Engineer: The target is ribonuclease VapC: MRALLDVNVLIALLDAAHIHHRAAHHWLAQQSDGWATCPITVNGCLRILSQPGYPGALPIADIAGRLTDATDSRSHAFWPDSLDLLHNNSLDWTKVIGHRQITDVYLLALAVDHDGCFATFDRRIQHKVLHSAREEHLIMIPGR

The starting nanobody, numbered sequentially along its chain, is: EVQLVESGGGLVQAGGSLRLSCVASGITSSNAMMAWYRQPPGNERDWVATIWSGRPFYADSVKGRFTVSRDNAKNTLYLQMNSLEPEDTATYYCWDNYNHIWGQGTLVTVSS

A model of the two together, with the target as the first chain:
């Protein structure tokens, strides 16, 4: 399955001091089905790495240039914001119990809609929040 | 079809140097992420170095001793390995993000 990379995976790839930097590079090279980005993950990566309070913060143009170069690839797909979670027949809102889960629910739903998976270092949700999701649609990347 | 071919491996004494080459045949992007990995005998393949938009990244175990570089005119990725240690003994593989392909590998043996 093509993998939608969570914001924390994109950050780990770009930040040489990140605790998961090695693991992110290793995992990407083993992902033979390719990877994906969407507006939420690109925007999130740009915002977080450019914040003045981020250790070793990067200029916005530098981050954008690196993401442009990485995503100019036959192994990469861009997935537009195409889902309306409020009118999604597969989503069980009763299983969304924390405000920090909302973005992850959307990213999982987007990945499932593309017959792909959602890959993250920080699993905050269970795949069962979506009736259409299976265990293989949500990937916890091993750290370090 | 794109292929990656590594060369430059061999037997070297500890403290020595080797330069590995990876020639890409076919279409790649001049700014694409390319990397070196190594598989020590009896172990999993592990990340060594990446070049991304002309910027190098290194695993802690090789930082300061290894240098990754790319010649876009020759479509070739290099790994300069200095101050080699027996722990650097492995098969070294080239990887290309643009096509998501691996080379066949080149064996590096560092004797003590």
């Amino acid at each position: 399955m093509r993998a939608l990379l969570d914001v924390n995976v994109l950050i780990a790839l770009l930040d040489a001091a990140h605790i998961h930097h090695r693991a992110a590079h290793h995992w990407l090279a083993q992902q033979s089905d390719g990877w994906a980005t969407c507006p939420i993950t690109v925007n999130g990566c740009l915002r977080i790495l450019s914040q003045p309070g981020y250790p070793g913060a990067l200029p916005i143009a530098d981050i954008a240039g690196r993401l442009t170069d990485a995503t100019d690839s036959r192994s990469h797909a861009f997935w537009p914001d195409s889902l309306d979670l409020l009118h999604n027949n597969s989503l069980d809102w009763t299983k969304v119990i924390g405000h920090r889960q909302i973005t992850d629910v959307y990213l999982l739903a987007l990945a499932v809609d593309h017959d792909g998976c959602f890959a993250t270092f920080d699993r905050r949700i269970q795949h069962k929040v979506l009736h259409s999701a299976r265990e293989e649609h949500l990937i916890m990347i091993p750290g370090r | 079809e794109v292929q990656l071919v590594e060369s430059g491996g061999g037997l070297v004494q500890a403290g020595g140097s080797l330069r590995l080459s990876c020639v890409a045949s076919g279409i790649t992007s001049s700014n694409a992420m390319m990397a070196w990995y190594r598989q020590p005998p009896g172990n999993e393949r592990d990340w060594v170095a990446t070049i991304w938009s002309g910027r190098p990244f290194y695993a802690d175990s090789v930082k300061g001793r290894f240098t990754v570089s790319r010649d876009n005119a020759k479509n070739t990725l290099y790994l300069q390995m200095n101050s080699l240690e027996p722990e650097d003994t492995a098969t070294y593989y080239c990887w290309d993000n643009y096509n998501h392909i691996w080379g066949q590998g080149t064996l590096v043996t560092v004797s003590s």

Analyst: Every structure here is a model, and the binding outcomes are predicted from those models, not measured.

Engineer: Does the W95Y variant represent a predicted improvement in binding to the target?

Analyst: No, a large regression. The binder's W95, in CDR3, rests against L28 and A29 on a target helix. With tyrosine there, the complex cannot be modeled reliably. A smaller, more polar ring probably covers that hydrophobic patch less well, so the starting sequence remains the working design.

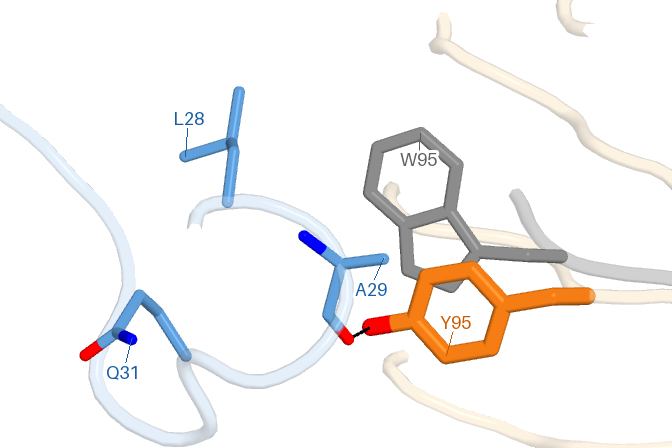
W95Y beside target L28, A29 and Q31, with the old side chain in gray, the new one in orange and the target's residues in blue. Throughout, dashed lines are the polar contacts of just the one model drawn; only those that persist from model to model count as bonds in the text.

Engineer: Is N31T, in CDR1, expected to hurt binding?

Analyst: No, predicted binding is essentially unchanged. Asparagine lies against the target's D69, and threonine does the same. One small, neutral, polar side chain seems to serve about as well as the other, and the mutation is not kept.

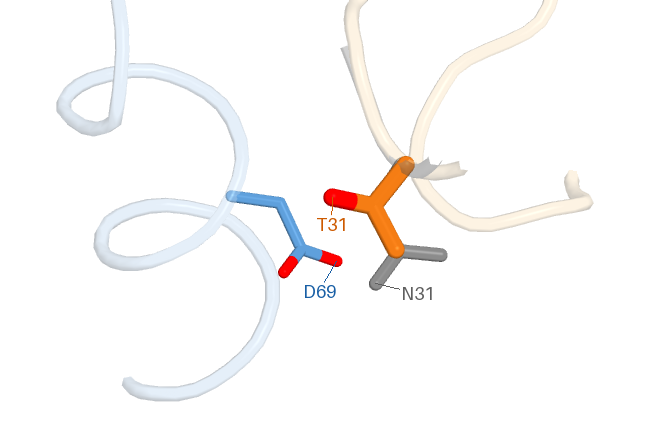
N31T with target D69.

Engineer: Up, down, or flat: how does the S53T variant affect predicted binding?

Analyst: Down, sharply. S53 in CDR2 sits against the target's D69 and hydrogen-bonds to it. Threonine retains a hydroxyl, yet no dependable binding arrangement emerges. Its extra methyl group may crowd a tight spot or turn the hydroxyl away. Serine stays.

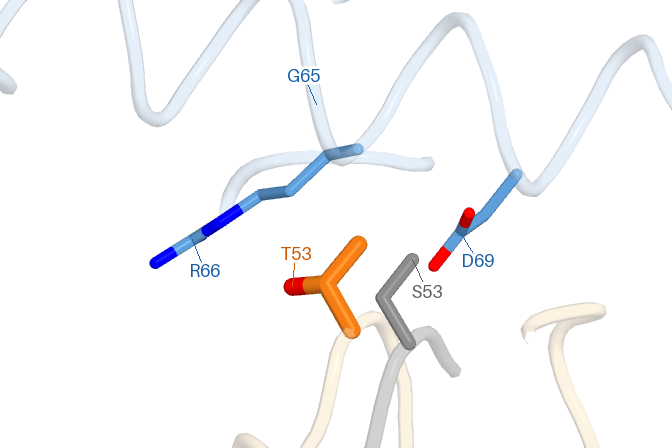
S53T with target G65, R66 and D69.

Engineer: Does N31R make the modeled binder–target association less stable?

Analyst: No, the association is predicted to become more stable. Arginine keeps asparagine's contact with the target's D69 and adds a salt bridge to it. Placing a positive charge beside that carboxylate is a plausible source of the gain, though perhaps not the only one. N31R enters the working design.

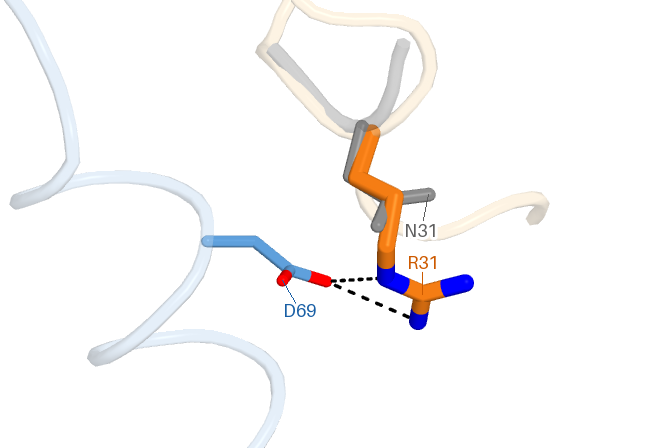
N31R with target D69.

Engineer: Is binding expected to get worse or better with S29N, also in CDR1?

Analyst: Most likely neither. The binder's serine only grazes the target's D72, whereas asparagine hydrogen-bonds to both its side chain and its backbone. Elsewhere, binder Y37 loses contact with target H26. The new bonds bring no net benefit, perhaps because these groups could bond with water just as well. S29 remains.

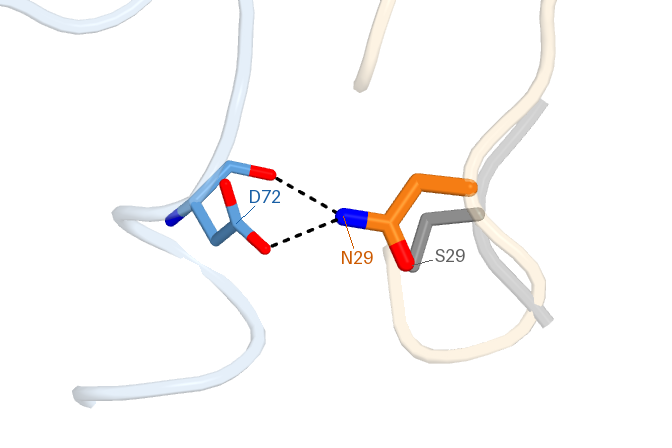
S29N with target D72.

Engineer: Is the W52Y variant a predicted improvement?

Analyst: No, a major regression. W52 in CDR2 spans the target's L13, L14, H25, R66 and A70, and hydrogen-bonds to the backbone of R66. Tyrosine reaches only R66 and D69. Binder R31 also loses its salt bridge, and binder M33 leaves target L28. New contacts from binder S29 to D72 and binder F57 to R66 do not compensate. The broad indole appears to fill this partly hydrophobic site better, so it stays.

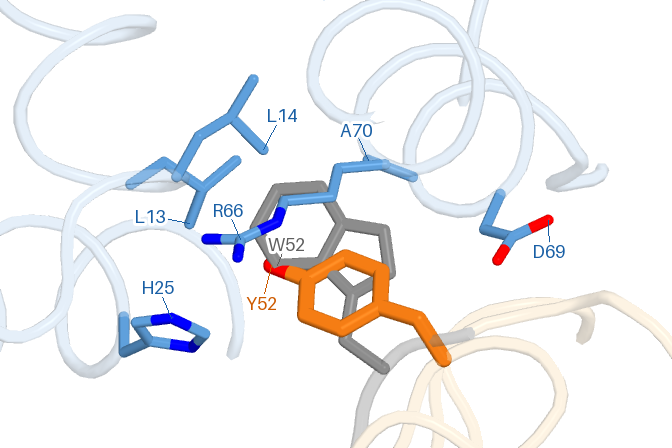
W52Y with target L13, L14, H25, R66, D69 and A70.

Engineer: Does G54R hurt binding in the models?

Analyst: Yes, it hurts predicted binding badly. Neither glycine nor arginine at this CDR2 position makes lasting contact with the target, so the contacts do not explain the result. Glycine can adopt backbone angles that other residues resist, and the loop may need that to position its neighbors. G54 is retained.

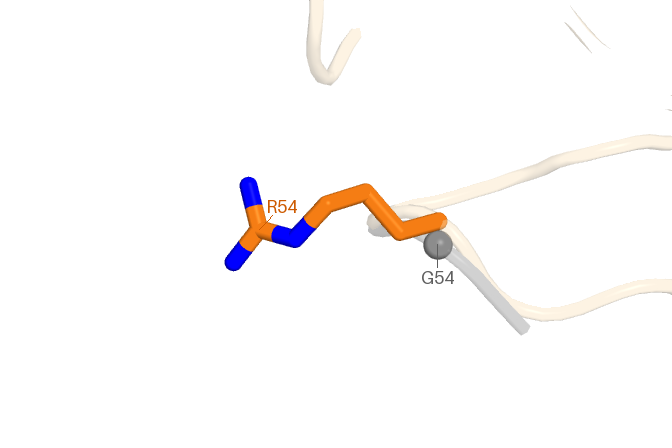
G54R, with no target residue near enough to be drawn.

Engineer: Does predicted binding go up, go down, or stay flat with S53F?

Analyst: Down, a long way. In the working design, this serine nestles against the target's R66 and D69 and hydrogen-bonds to D69. Phenylalanine removes the hydroxyl and adds a bulky ring, and the model finds no trustworthy complex. Together with the threonine result, this suggests a site with little spare room. The mutation is dropped.

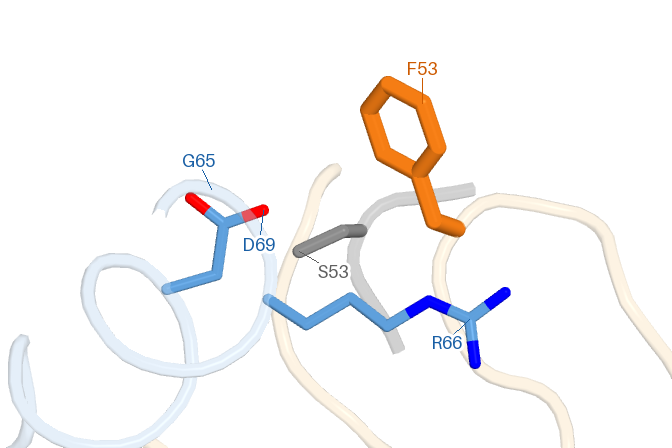
S53F with target G65, R66 and D69.

Engineer: Is H100Y, in CDR3, predicted to make the association less stable?

Analyst: Yes, much less stable. Histidine lies against the target's A29, Q31 and S32, where a helix gives way to a loop, and hydrogen-bonds to the A29 backbone. Tyrosine bonds to the backbone of L28, A29, Q31 and S32, and its packing shifts from A29 toward S75. Meanwhile, binder R55 loses its salt bridge to target D62. The longer side chain may gain its local bonds at the expense of the overall fit. Histidine stays.

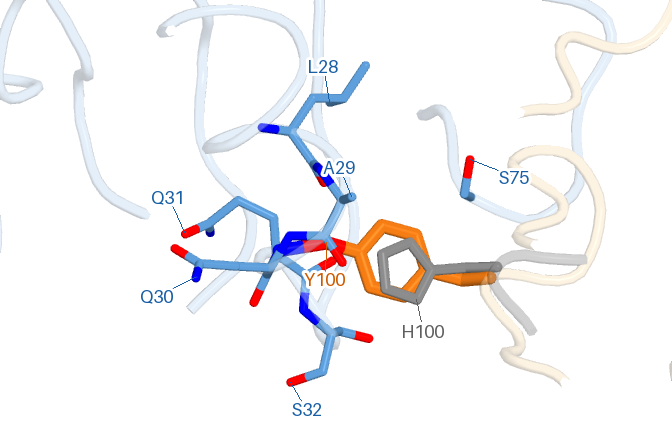
H100Y with target L28, A29, Q30, Q31, S32 and S75.

Engineer: Should we expect worse or better binding from R31Y?

Analyst: Better, most likely. Arginine's packing and salt bridge with the target's D69 disappear, and tyrosine has no persistent target contact. The neighboring binder residue A32 now meets D69, while binder M33 and Y37 lose contact with target L28 and H26, respectively. These changes offer no clear explanation, although CDR1 may settle more favorably. The salt bridge is evidently dispensable, and Y31 replaces R31 in the working design.

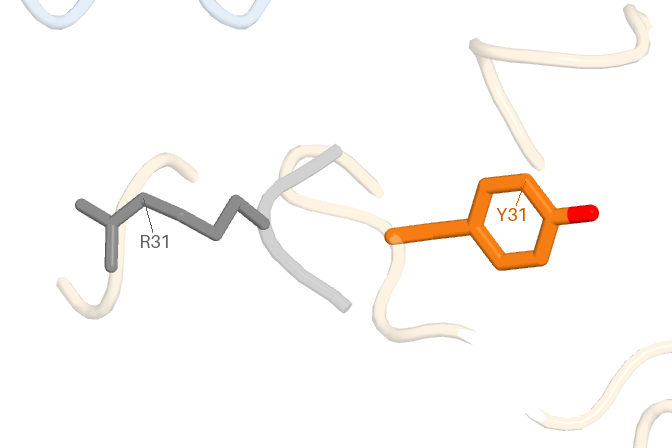
R31Y, with the old binder laid onto the new pose and no target residue near enough to be drawn.

Engineer: Does the N97F variant improve predicted binding?

Analyst: No, it is a severe regression. N97 in CDR3 hydrogen-bonds to the backbone of the target's A70, and its own backbone bonds to target S73. With phenylalanine, no convincing complex forms in the model. The ring cannot replace the amide's hydrogen bond and is probably too large for the space. Asparagine is kept.

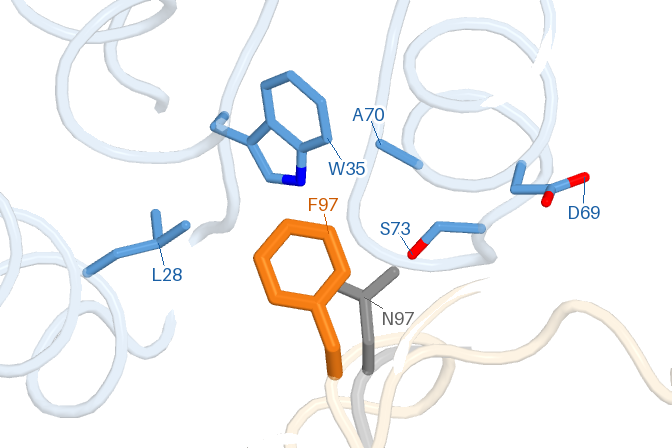
N97F with target L28, W35, D69, A70 and S73.

Engineer: Would F57D, in CDR2, be expected to hurt binding?

Analyst: No, it is predicted to help. Phenylalanine touches the target's A16 and H21. Aspartate keeps A16, gives up H21 and forms a salt bridge with target R66, which plausibly drives the gain.

The surroundings adjust too. Binder M33 and W52 pick up target D69, and binder Y37 gains a hydrogen bond to target H25. Binder R45, W47 and W52 lose contacts with target H26, R22 and L13, respectively. D57 joins Y31 in the working design.

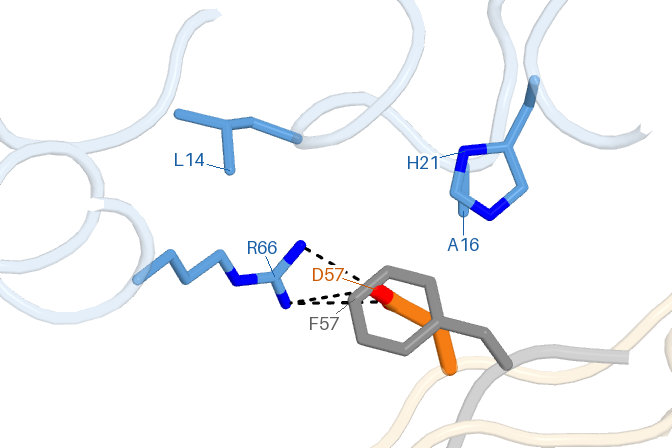
F57D with target L14, A16, H21 and R66.

Engineer: With Y31 and D57 in place, is predicted binding up, down, or flat for H100Y?

Analyst: Down. Histidine now contacts the target's A29, Q30 and Q31, with hydrogen bonds to the backbone of A29 and Q31. Tyrosine bonds to the backbone of L28 and Q31 and lies against Q31 and S75. Binder R45 regains a bond to target H26, but binder Y37 loses packing and a hydrogen bond at target H25, and binder Y98 loses packing against target S73. Again, the longer ring seems to disturb the wider fit, and it is not adopted.

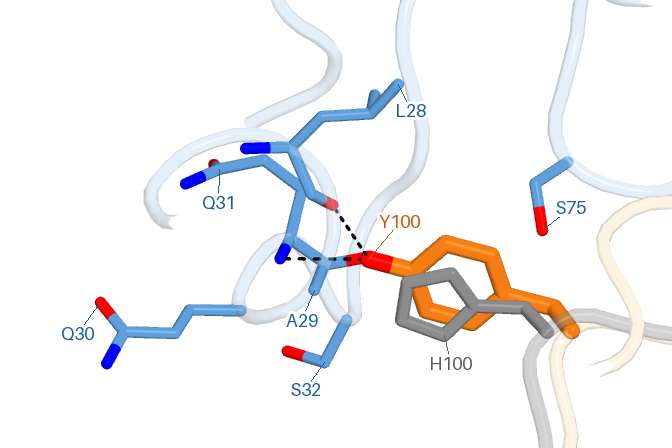
H100Y in the Y31/D57 design, with target L28, A29, Q30, Q31, S32 and S75.

Engineer: Does W95I make the modeled association less stable?

Analyst: Yes, it is predicted to be far less stable. Tryptophan here covers the target's H25, L28 and A29, while isoleucine leaves the binder's placement unresolved. Hydrophobicity alone appears insufficient, since a short, branched side chain cannot supply the same broad, flat surface. W95 stays.

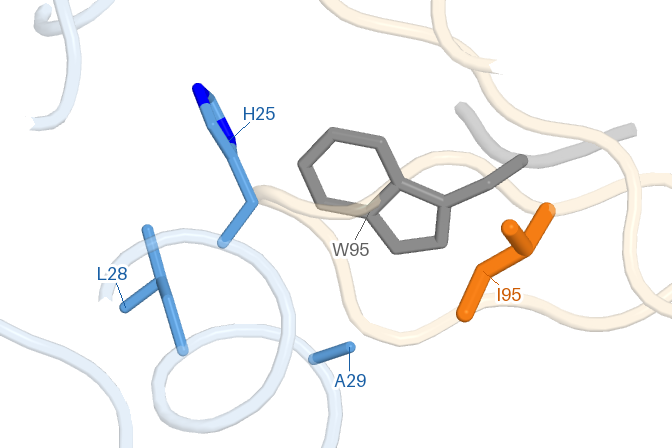
W95I with target H25, L28 and A29.

Engineer: Do the predictions point to worse or better binding with T50N?

Analyst: Much worse, most likely. T50, at the start of CDR2, hydrogen-bonds to the target's H25. Asparagine can also form hydrogen bonds, but this variant yields no credible model of the complex. The particular reach and shape of threonine probably matter, so it remains.

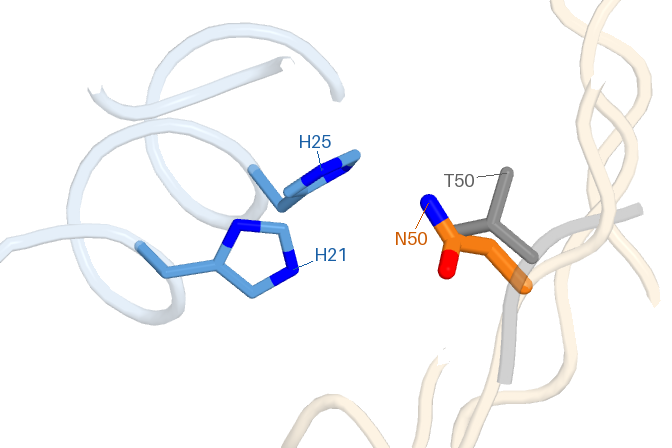
T50N with target H21 and H25.

Engineer: Does the H100L variant represent a gain in predicted binding?

Analyst: No, a regression. Leucine cannot make histidine's hydrogen bonds to the target backbone at A29 and Q31, and it touches only S75. Binder Y37 and T50 each lose a hydrogen bond to target H25, and binder N97 loses one to the D69 backbone. Taken with tyrosine, this suggests that the position needs both polarity and a compact shape. H100 is retained.

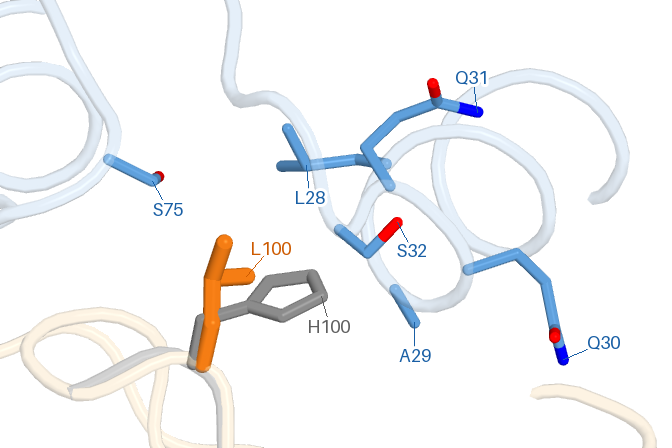
H100L with target L28, A29, Q30, Q31, S32 and S75.

Engineer: Is D57V predicted to hurt binding?

Analyst: Yes, substantially. Valine still touches the target's A16 but cannot form the salt bridge with R66. Binder R55 gains a salt bridge to target D62 while losing its backbone bond to R66, and the Y37 bond to target H25 and W52 packing on target D69 also go. Because both phenylalanine and valine fare worse than aspartate, the negative charge is the likely advantage. D57 stays.

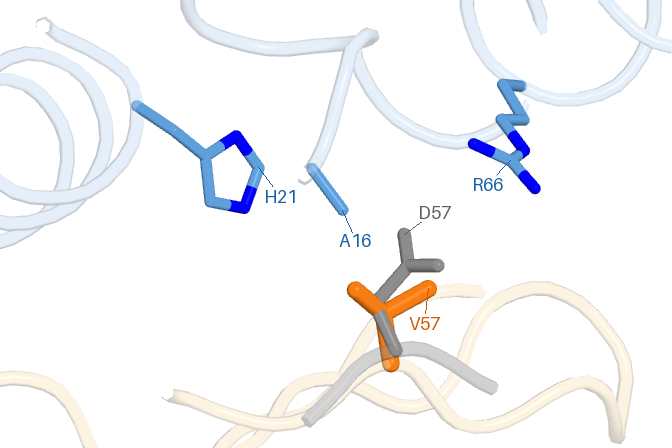
D57V with target A16, H21 and R66.

Engineer: On the current working design, does W95Y send predicted binding up, down, or leave it flat?

Analyst: Down. This time the complex can be modeled, and tyrosine touches only A29 where tryptophan covers the target's H25, L28 and A29. Binder Y37 and T50 each lose a hydrogen bond to H25, and binder N97 loses its bond to the D69 backbone. The larger ring seems to support the surrounding contacts as well as its own, so tryptophan remains.

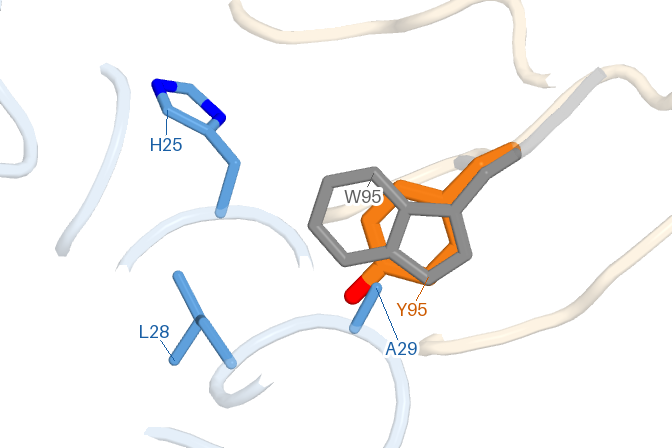
W95Y in the Y31/D57 design, with target H25, L28 and A29.

Engineer: Which design comes out best overall?

Analyst: The one carrying N31Y, reached by way of arginine, and F57D. It is predicted to bind far better than the starting nanobody, and its interface is modeled with confidence.

Its sequence is: EVQLVESGGGLVQAGGSLRLSCVASGITSSYAMMAWYRQPPGNERDWVATIWSGRPDYADSVKGRFTVSRDNAKNTLYLQMNSLEPEDTATYYCWDNYNHIWGQGTLVTVSS

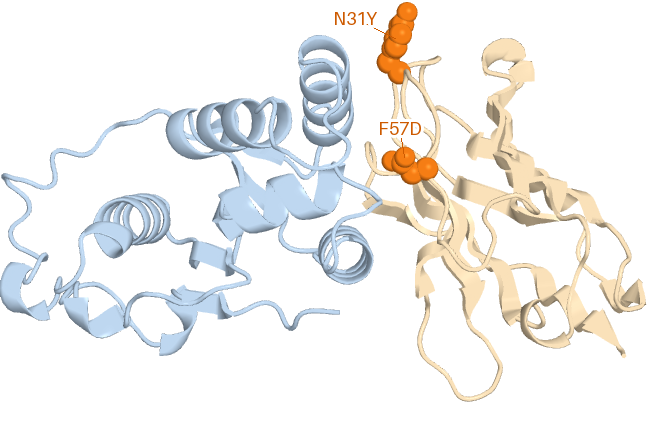
The whole final complex, with the target in pale blue, the binder in pale orange and the side chains that differ from the start as orange spheres.

Engineer: What does this target want from a binder?

Analyst: The predictions favor two broad tryptophans: W95 over the target's H25, L28 and A29, and W52 against its L14, R66 and D69. Around them, they favor compact polar side chains, with T50 bonding to target H25, S53 to D69, N97 to the backbone of D69 and A70, and H100 to the backbone of A29 and Q31. Binder position 57 does best with a negative charge facing target R66. Tyrosine at 31 and glycine at 54 are preferred despite making no lasting target contact.

The binder's Y37 and W47 also meet target H25, its D46 pairs with R22, and its Y98 lies along the loop from D72 to R74, though no variant tests these positions.

The models argue against shrinking either tryptophan, enlarging the compact polar residues, replacing G54 with arginine, or putting a hydrophobic side chain at 57. Extra hydrogen bonds alone do not ensure a predicted gain, especially when contacts elsewhere are lost.